User: The target is a phage head completion protein from Eubacteriales, and the binder is a nanobody. Residues are numbered sequentially along each chain.
Target sequence: MSAIIRNFKPYTLQKRTKKQNKSGQWVYDWEDVKTIDIAIYPANYTILTSANQKYAESTNTGLTPEKDIKAEINRIYVNDNEVYEITFSNPIGKFTQLYLKQVIFNG
Starting binder sequence: EVQLVESGGGLVQAGGSLRLSCVASGIIIEFRLMAWYRQPPGNERDWVATIFYDIEDAADSVKGRFTVSRDNAKNTLYLQMNSLEPEDTATYYCWDSSLNIWGQGTLVTVSS

Predicted structure:
């Protein structure tokens, strides 16, 4: 395995969970799953072309050795003001490729 | 139009070396996640090696023998294959992850 690990940084993997509130209504919340290592980079120009609209909303690409990451269920927590939504995940060899949309919260 | 074209395959004796090339047109390969896969006769495509920015990885079965690289000036992805074994006999494919496109493949036959 060729491993240049200096570009991997720890992030919290979260999953969407469905809970009943005090009124019995189903609401969604985010729960921490574990810390995972991800190498995150800006999206390539050609990912942003009109060829695939699903990828056009991505701001970043990433690579992680973590498996079982699903766009519908998971997101990447950076801090209280910043997350990455996962627009697509694709297993490749020993890694999972992630297409990510950076979401910044301002207040 | 985007195309990936592999070349460099052929018949080689066990223990020998080959360098495969994948020339890309219609995209700039720098910074892209790209990979080599291979399909042995009668089998499914198997992952061989991946390159993404400065991250390189290879399957355990070829680690230490195969090296993936790219030449950005020539817009070409390479697979250097050393110490070839008969089990490496396969059609080798270049793949771009973001567009999910494949080349037509180049056949490598390793004889004992």
């Amino acid at each position: 395995m060729s491993a240049i690990i200096r570009n991997f940084k720890p992030y919290t993997l979260q999953k969407r969970t469905k809970k009943q509130n005090k009124s019995g209504q189903w609401v969604y919340d985010w729960e921490d799953v574990k810390t995972i290592d991800i190498a995150i980079y800006p999206a390539n120009y050609t990912i942003l072309t009109s060829a695939n609209q699903k990828y056009a909303e991505s701001t970043n690409t990433g690579l992680t050795p973590e498996k079982d990451i699903k766009a519908e269920i998971n997101r990447i927590y950076v801090n209280d003001n910043e997350v990455y939504e996962i627009t697509f995940s694709n297993p490749i060899g020993k890694f999972t490729q992630l297409y990510l949309k950076q979401v910044i919260f301002n207040g | 139009e985007v195309q990936l074209v592999e070349s460099g395959g052929g018949l080689v004796q066990a223990g020998g070396s080959l360098r495969l090339s994948c020339v890309a047109s219609g995209i700039i390969i720098e910074f892209r996640l790209m990979a080599w896969y291979r399909q042995p006769p009668g089998n499914e495509r198997d992952w061989v090696a991946t390159i993404f920015y400065d991250i390189e990885d290879a399957a355990d079965s070829v680690k230490g023998r195969f090296t993936v690289s790219r030449d950005n000036a020539k817009n070409t992805l390479y697979l250097q294959m050393n110490s070839l074994e008969p089990e490496d006999t396969a059609t080798y494919y270049c793949w771009d992850s973001s567009l999910n496109i494949w080349g037509q493949g180049t056949l490598v036959t390793v004889s004992s």
All structures and all effects on binding discussed here are computed predictions; none has been measured. The starting design is the first reference. Does p.Phe31Pro/p.Ser98Asn, one change in CDR1 and one in CDR3, make the binder bind the target better?

Reply: No, it is predicted to bind much worse. In the reference, the binder's Phe31 only grazes the target's Asn44, while its Ser98 rests against the target's Tyr99. With both changes made, the model cannot place either new residue reliably. Proline restricts the backbone, which may disturb CDR1, but that is an inference, and the pair doesn't show which change does the harm. The starting design remains the reference.

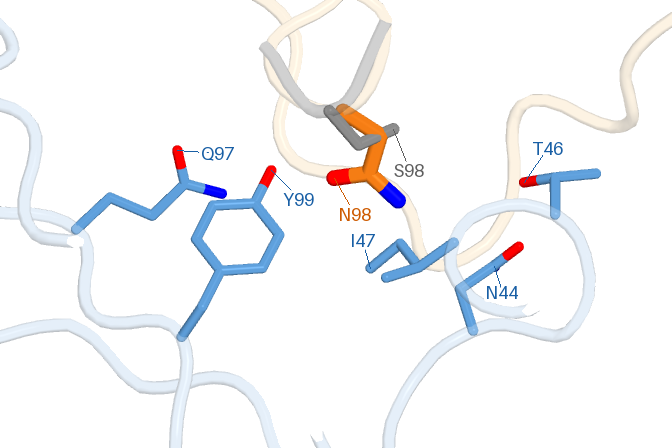
Close-up of p.Ser98Asn laid onto the earlier design's pose, with the old side chain gray, the new one orange, and the target's Asn44, Thr46, Ile47, Gln97 and Tyr99 blue. The close-ups each come from a single predicted structure, whose polar contacts are dashed; the text goes by what most predictions agree on, which may be fewer bonds.

User: Does p.Glu56Gln, in CDR2, give this binder better affinity for the target than the reference has?

Reply: No, the predicted affinity is about equal. Glu56 has no steady contact with the target, and neither does Gln56. The change removes a negative charge, and the likely reason it matters so little is that the side chain isn't engaged. Elsewhere, the backbone hydrogen bond from the binder's Glu30 to the target's Asn44 disappears, without a clear cost. The reference is unchanged.

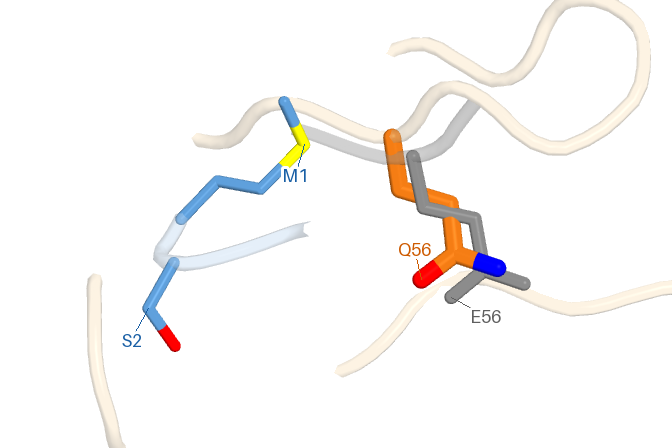
Close-up of p.Glu56Gln, with the target's Met1 and Ser2.

User: Say whether p.Ser97Asp, in CDR3, hurts or helps the binder's binding to the target.

Reply: It hurts, and the predicted loss is large. Ser97 hydrogen-bonds to the target's Gln97 in the reference. Asp97 is also polar, but it brings a negative charge, and the model finds no dependable position for it. A charge may be unwelcome here, though that is inferred. The reference keeps Ser97.

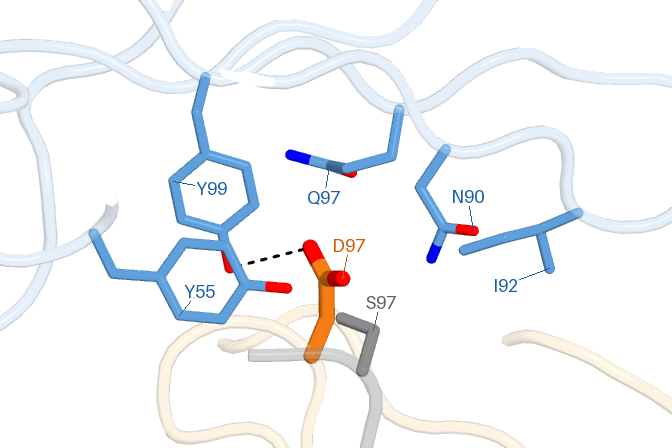
Close-up of p.Ser97Asp, with the target's Tyr55, Asn90, Ile92, Gln97 and Tyr99.

User: Does p.Phe52Leu, in CDR2, make the binder bind the target better?

Reply: No, binding is predicted to be much worse. The reference's Phe52 lies against the target's Tyr41, Thr61 and Leu63. Leucine is still hydrophobic, but it is smaller and has no aromatic ring, and its modelled contacts can't be relied on. The inference is that this surface needs the breadth of the ring, not just any greasy side chain. Phe52 stays in the reference.

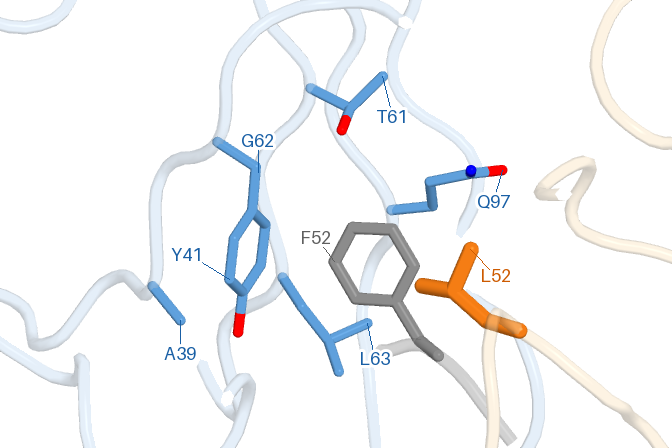
Close-up of p.Phe52Leu, with the target's Ala39, Tyr41, Thr61, Gly62, Leu63 and Gln97.

User: Does p.Leu33Ser/p.Asp54Ile, pairing a CDR1 change with a CDR2 change, give this binder better affinity than the reference has?

Reply: No, the predicted affinity is far poorer. The binder's Leu33 sits against the target's Ile92 and Gln97. Its Asp54 touches the target's Ile4 and hydrogen-bonds to Asn7 and Tyr41. The pair puts a small polar residue where a hydrophobic one was, and a hydrophobic residue where an acid was. Both swaps plausibly clash with their surroundings in polarity, but the result can't be divided between them. Neither change is carried forward.

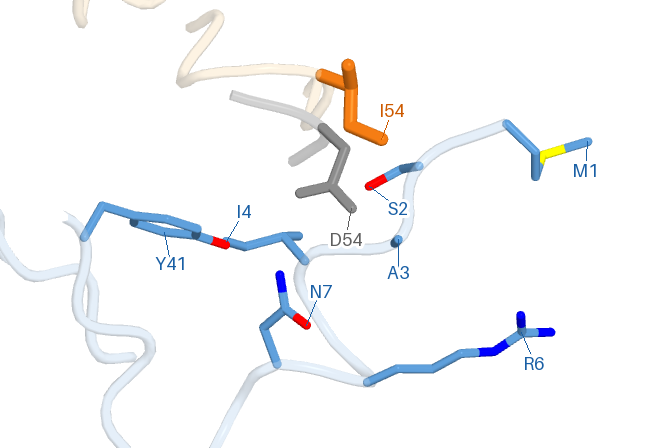
Close-up of p.Asp54Ile, with the target's Met1, Ser2, Ala3, Ile4, Arg6, Asn7 and Tyr41.

User: Say whether p.Ile55Leu, in CDR2, hurts or helps binding.

Reply: It hurts, by prediction, though the drop is not among the large ones. Ile55 nestles against the target's Phe8 and Leu63. Leucine has the same atoms in a different arrangement, so hydrophobicity hardly changes. The side chain's shape may therefore matter, but the new residue's placement is too uncertain to show how. Ile55 stays.

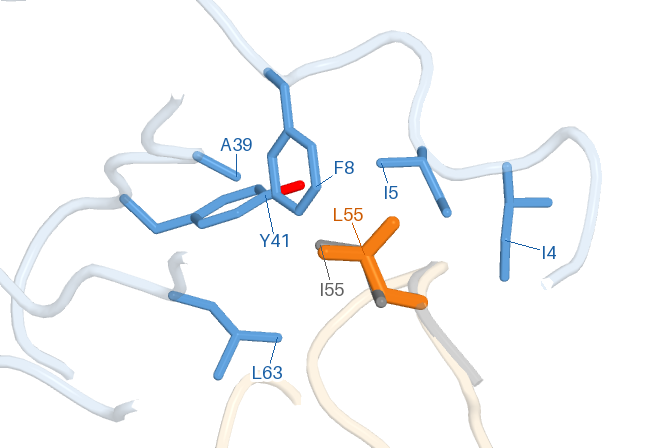
Close-up of p.Ile55Leu, with the target's Ile4, Ile5, Phe8, Ala39, Tyr41 and Leu63.

User: Does p.Asp57Tyr, also in CDR2, make the binder bind the target better?

Reply: No, predicted binding stays about the same. Asp57 forms a salt bridge with the target's Lys94 and also touches Phe95. Tyr57 gives up the salt bridge but still lies against both residues, and its side chain hydrogen-bonds to the backbone of the target's Ile92. The binder's Phe52 also gains contact with the target's Gly62, while Glu30 loses its backbone hydrogen bond to Asn44. New contacts probably offset the lost charge pairing. The reference keeps Asp57.

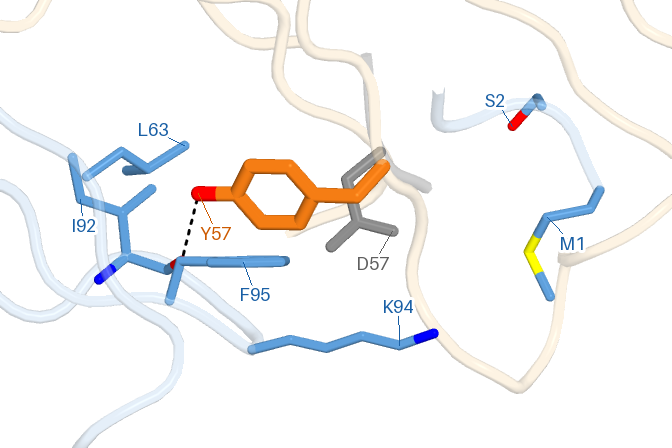
Close-up of p.Asp57Tyr, with the target's Met1, Ser2, Leu63, Ile92, Lys94 and Phe95.

User: Does p.Tyr53Asn/p.Asp54Glu, two neighbouring CDR2 changes, give better affinity than the reference has?

Reply: No, much poorer affinity is predicted. Tyr53 covers part of the target's Tyr41, and its side chain hydrogen-bonds to the backbone of Pro42. Asp54 contacts Ile4, Asn7 and Tyr41. Asparagine loses the aromatic ring, while glutamate keeps the charge on a longer side chain. Either could upset the fit, and this pair doesn't separate them. Both original residues remain in the reference.

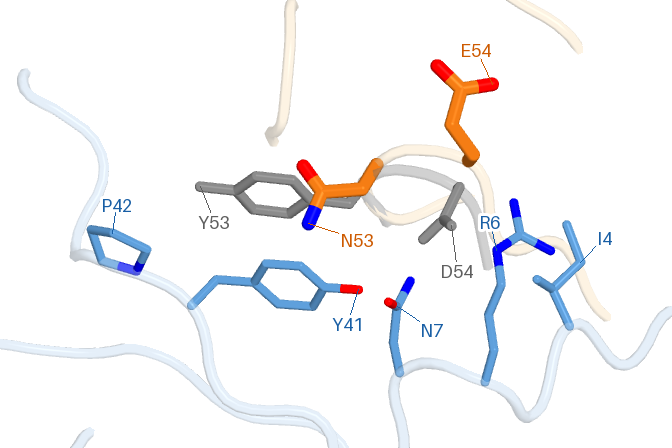
Close-up of p.Tyr53Asn/p.Asp54Glu laid onto the earlier design's pose, with the target's Ile4, Arg6, Asn7, Tyr41 and Pro42.

User: Say whether p.Leu33Trp, in CDR1, hurts or helps.

Reply: It hurts, with a large predicted loss. Leu33 lies against the target's Ile92 and Gln97. Tryptophan is hydrophobic too, but much bulkier, and the model has no trustworthy placement for it. Lack of room is the likeliest explanation, though still an inference. Leu33 is retained.

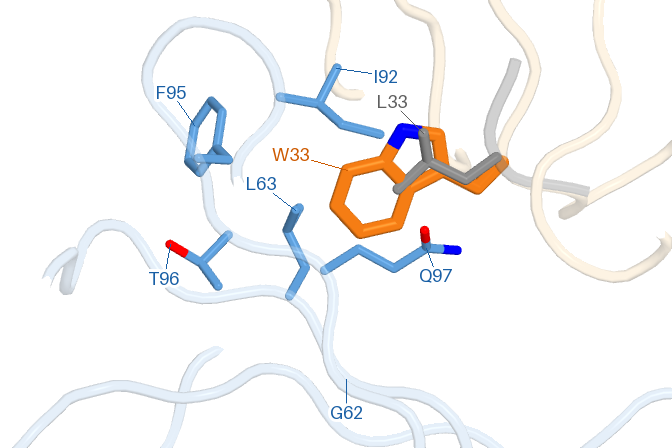
Close-up of p.Leu33Trp, with the target's Gly62, Leu63, Ile92, Phe95, Thr96 and Gln97.

User: Does p.Tyr53Thr, in CDR2, make the binder bind better?

Reply: No, it is predicted to bind much worse. This change tests position 53 alone. Threonine can still hydrogen-bond, but it is far smaller than tyrosine and lacks the ring that rests on the target's Tyr41. The contact with Pro42's backbone is no longer reliably modelled either. Losing the aromatic side chain is a reasonable explanation, and it fits the earlier asparagine pair too. The reference keeps Tyr53.

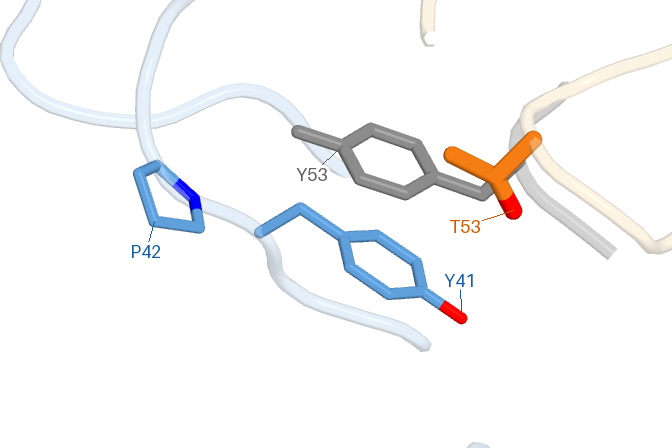
Close-up of p.Tyr53Thr laid onto the earlier design's pose, with the target's Tyr41 and Pro42.

User: Does p.Ser97Tyr, in CDR3, give better affinity than the reference has?

Reply: No, the predicted affinity is far poorer. Ser97's hydrogen bond to the target's Gln97 is no longer seen with any confidence. Tyrosine is uncharged, so charge can't be the problem this time; its bulk may be. Ser97 stays.

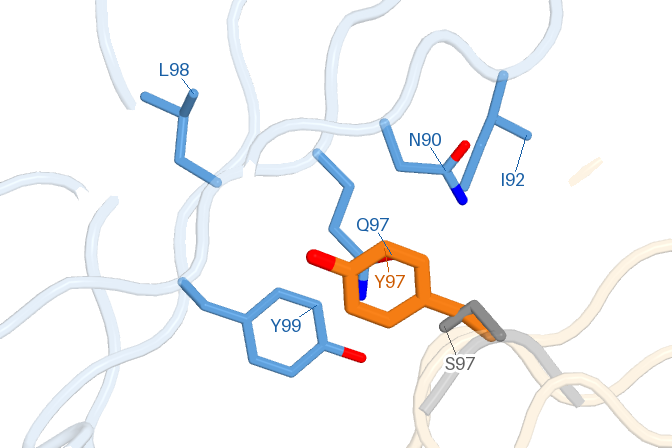
Close-up of p.Ser97Tyr laid onto the earlier design's pose, with the target's Asn90, Ile92, Gln97, Leu98 and Tyr99.

User: Say whether p.Phe31Tyr, in CDR1, hurts or helps.

Reply: Neither, as far as the prediction shows. Both Phe31 and Tyr31 make only light contact with the target's Asn44. The ring is kept and a hydroxyl added, a mild change at a lightly used position. Elsewhere, the binder's Ile28 now meets the target's Thr46, and Ser98 hydrogen-bonds to Tyr99, yet these gains bring no clear benefit. The reference keeps Phe31.

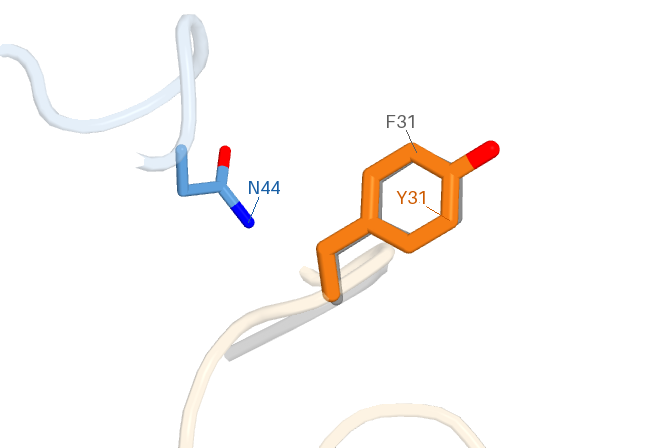
Close-up of p.Phe31Tyr, with the target's Asn44.

User: Does p.Leu33Lys/p.Asp57Tyr, spanning CDR1 and CDR2, make the binder bind better?

Reply: No, much worse binding is predicted. Leu33's contacts with the target's Ile92 and Gln97, and Asp57's with Lys94 and Phe95, give way to an unreliable interface. Since p.Asp57Tyr alone leaves binding about equal, suspicion falls on Lys33, which puts a positive charge in a hydrophobic spot. A combined effect can't be excluded. Neither change is kept.

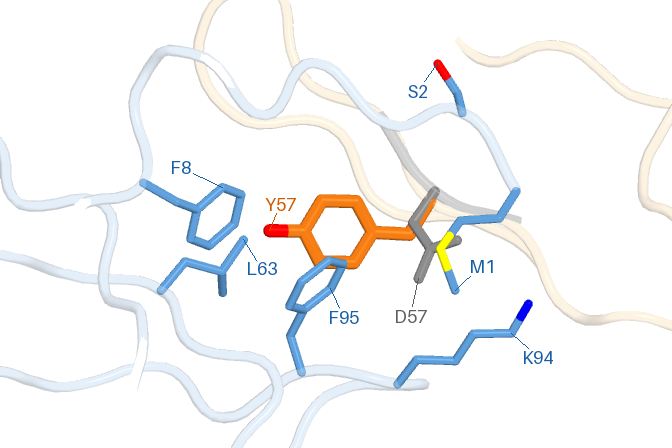
Close-up of p.Asp57Tyr from this pair, laid onto the earlier design's pose, with the target's Met1, Ser2, Phe8, Leu63, Lys94 and Phe95.

User: Does p.Ser97Arg, in CDR3, give better affinity than the reference has?

Reply: No, far poorer affinity is predicted. Again the hydrogen bond from Ser97 to the target's Gln97 has no dependable replacement. Arginine is both long and positively charged, and either property could be at fault. The reference still has Ser97.

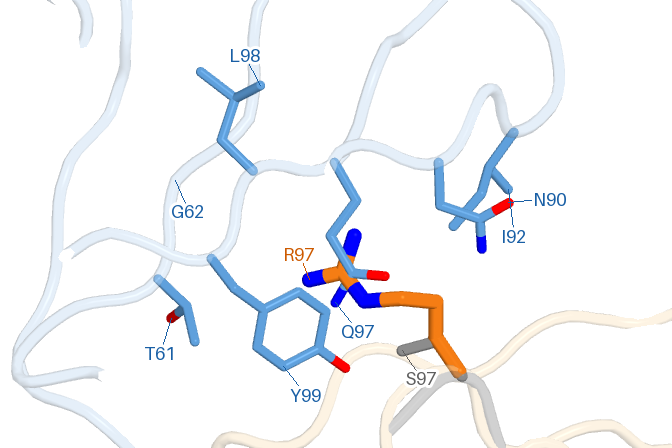
Close-up of p.Ser97Arg laid onto the earlier design's pose, with the target's Thr61, Gly62, Asn90, Ile92, Gln97, Leu98 and Tyr99.

User: Say whether p.Ser98Pro, in CDR3, hurts or helps.

Reply: It helps, by prediction. Ser98 rests against the target's Tyr99, whereas Pro98 makes only slight contact with Ser50, Asn52, Tyr55 and Tyr99. Elsewhere, the binder's Ile28 reaches Thr46 and Phe52 reaches Gly62. These modest shifts don't fully explain the gain; proline's rigidity may steady the loop, but the contacts can't confirm it. Pro98 is carried forward in the new reference.

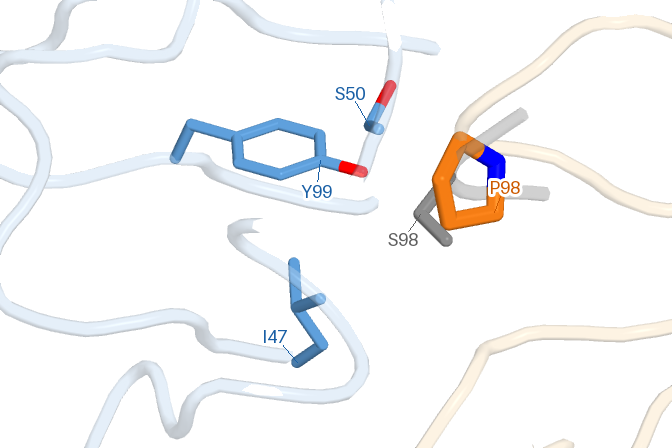
Close-up of p.Ser98Pro, with the target's Ile47, Ser50 and Tyr99.

User: With Pro98 in place, does p.Thr50Ile, in CDR2, make the binder bind better?

Reply: Yes, predicted binding goes up. Thr50 touches only the target's Ile92, while Ile50 reaches Leu63, Ile92 and Phe95. A more hydrophobic side chain suits these hydrophobic neighbours, which probably accounts for the gain. Asp57 no longer lies against Lys94, a loss that doesn't cancel the benefit. The reference now carries Ile50 and Pro98.

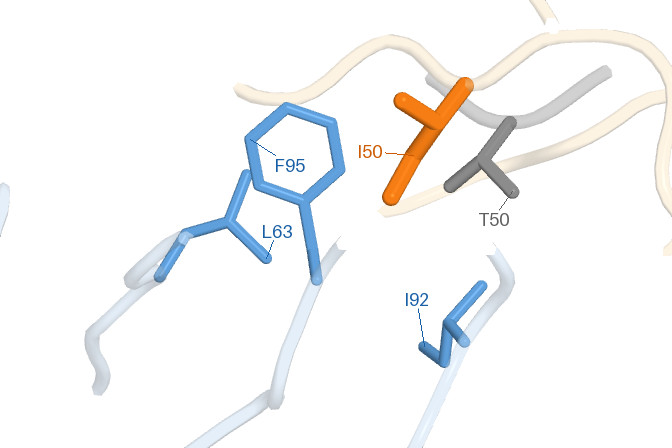
Close-up of p.Thr50Ile, with the target's Leu63, Ile92 and Phe95.

User: Does p.Asp54Ser, in CDR2, give better affinity than this reference has?

Reply: No, about equal affinity is predicted. In this reference Asp54 hydrogen-bonds to the target's Tyr41; Ser54 hydrogen-bonds to Asn7 instead. One polar contact replaces another, which may be why little changes even though the negative charge is gone. The reference keeps Asp54.

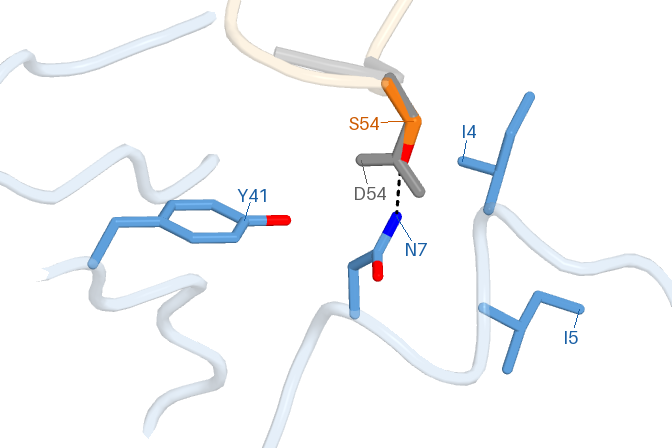
Close-up of p.Asp54Ser, with the target's Ile4, Ile5, Asn7 and Tyr41.

User: Say whether p.Ala58Val/p.Ser97Gln, one change in CDR2 and one in CDR3, hurts or helps.

Reply: It helps, according to the prediction. Val58 keeps the backbone hydrogen bond that Ala58 makes to the target's Lys94. Ser97 hydrogen-bonds only to the target's Gln97, whereas the binder's Gln97 hydrogen-bonds to Tyr55, Gln97 and Tyr99 and also lies against the last two. An uncharged polar side chain with more reach plausibly suits this patch. The new contacts are mostly at position 97, but the changes come together, so Val58 may contribute. Both are carried forward.

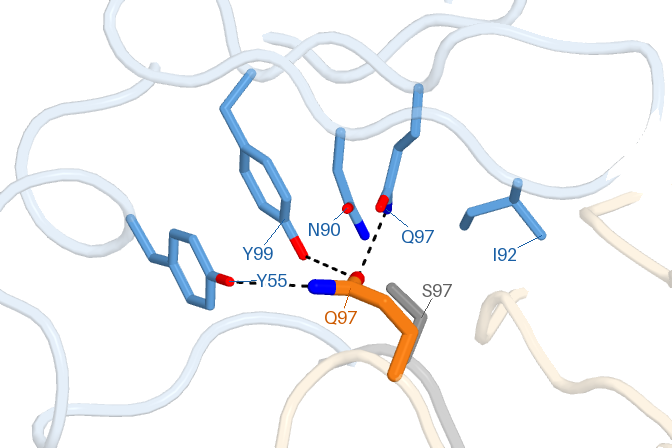
Close-up of p.Ser97Gln, with the target's Tyr55, Asn90, Ile92, Gln97 and Tyr99.

User: Which design is best overall, and what does this target want from a binder?

Reply: The best is the last reference, with p.Thr50Ile/p.Ala58Val/p.Ser97Gln/p.Ser98Pro. Its predicted binding is far better than the starting design's, although confidence in the modelled interface is only moderate.
Final binder sequence: EVQLVESGGGLVQAGGSLRLSCVASGIIIEFRLMAWYRQPPGNERDWVAIIFYDIEDVADSVKGRFTVSRDNAKNTLYLQMNSLEPEDTATYYCWDQPLNIWGQGTLVTVSS

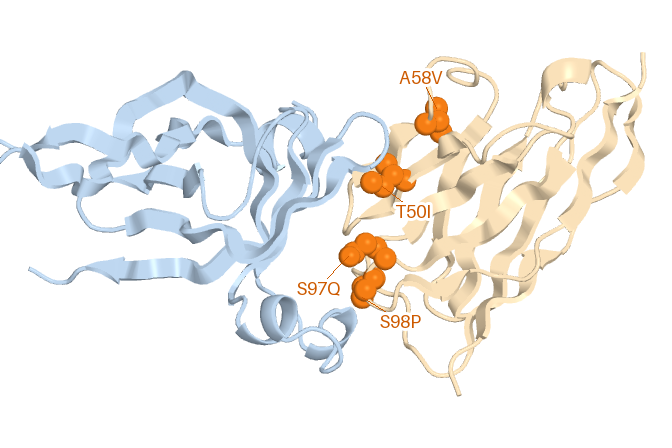
The whole final complex, with the target pale blue, the binder pale orange, and the side chains that differ from the start shown as orange spheres.

The predictions favor a hydrophobic centre with polar contacts around it. At position 50, isoleucine suits the target's Leu63, Ile92 and Phe95 better than threonine. Position 33 favors leucine: tryptophan alone does badly, and serine and lysine fail in pairs. Phe52 and Tyr53 should stay aromatic, since smaller replacements lose heavily, and Ile55 is preferred even to leucine.

Position 97 favors glutamine beside the target's Gln97 and Tyr99, with the caution that it arrives with Val58. Aspartate, arginine and tyrosine are best avoided there, though they are tried only before the changes at 50 and 98. Proline is favored at 98, for reasons the contacts leave open.

Other positions are more forgiving. Asp57 pairs with the target's Lys94, yet tyrosine does about as well. Position 54 accepts aspartate or serine, while isoleucine and glutamate appear only in failing pairs. Position 31 tolerates phenylalanine or tyrosine, and position 56 glutamate or glutamine, so neither looks like a promising place to seek large gains.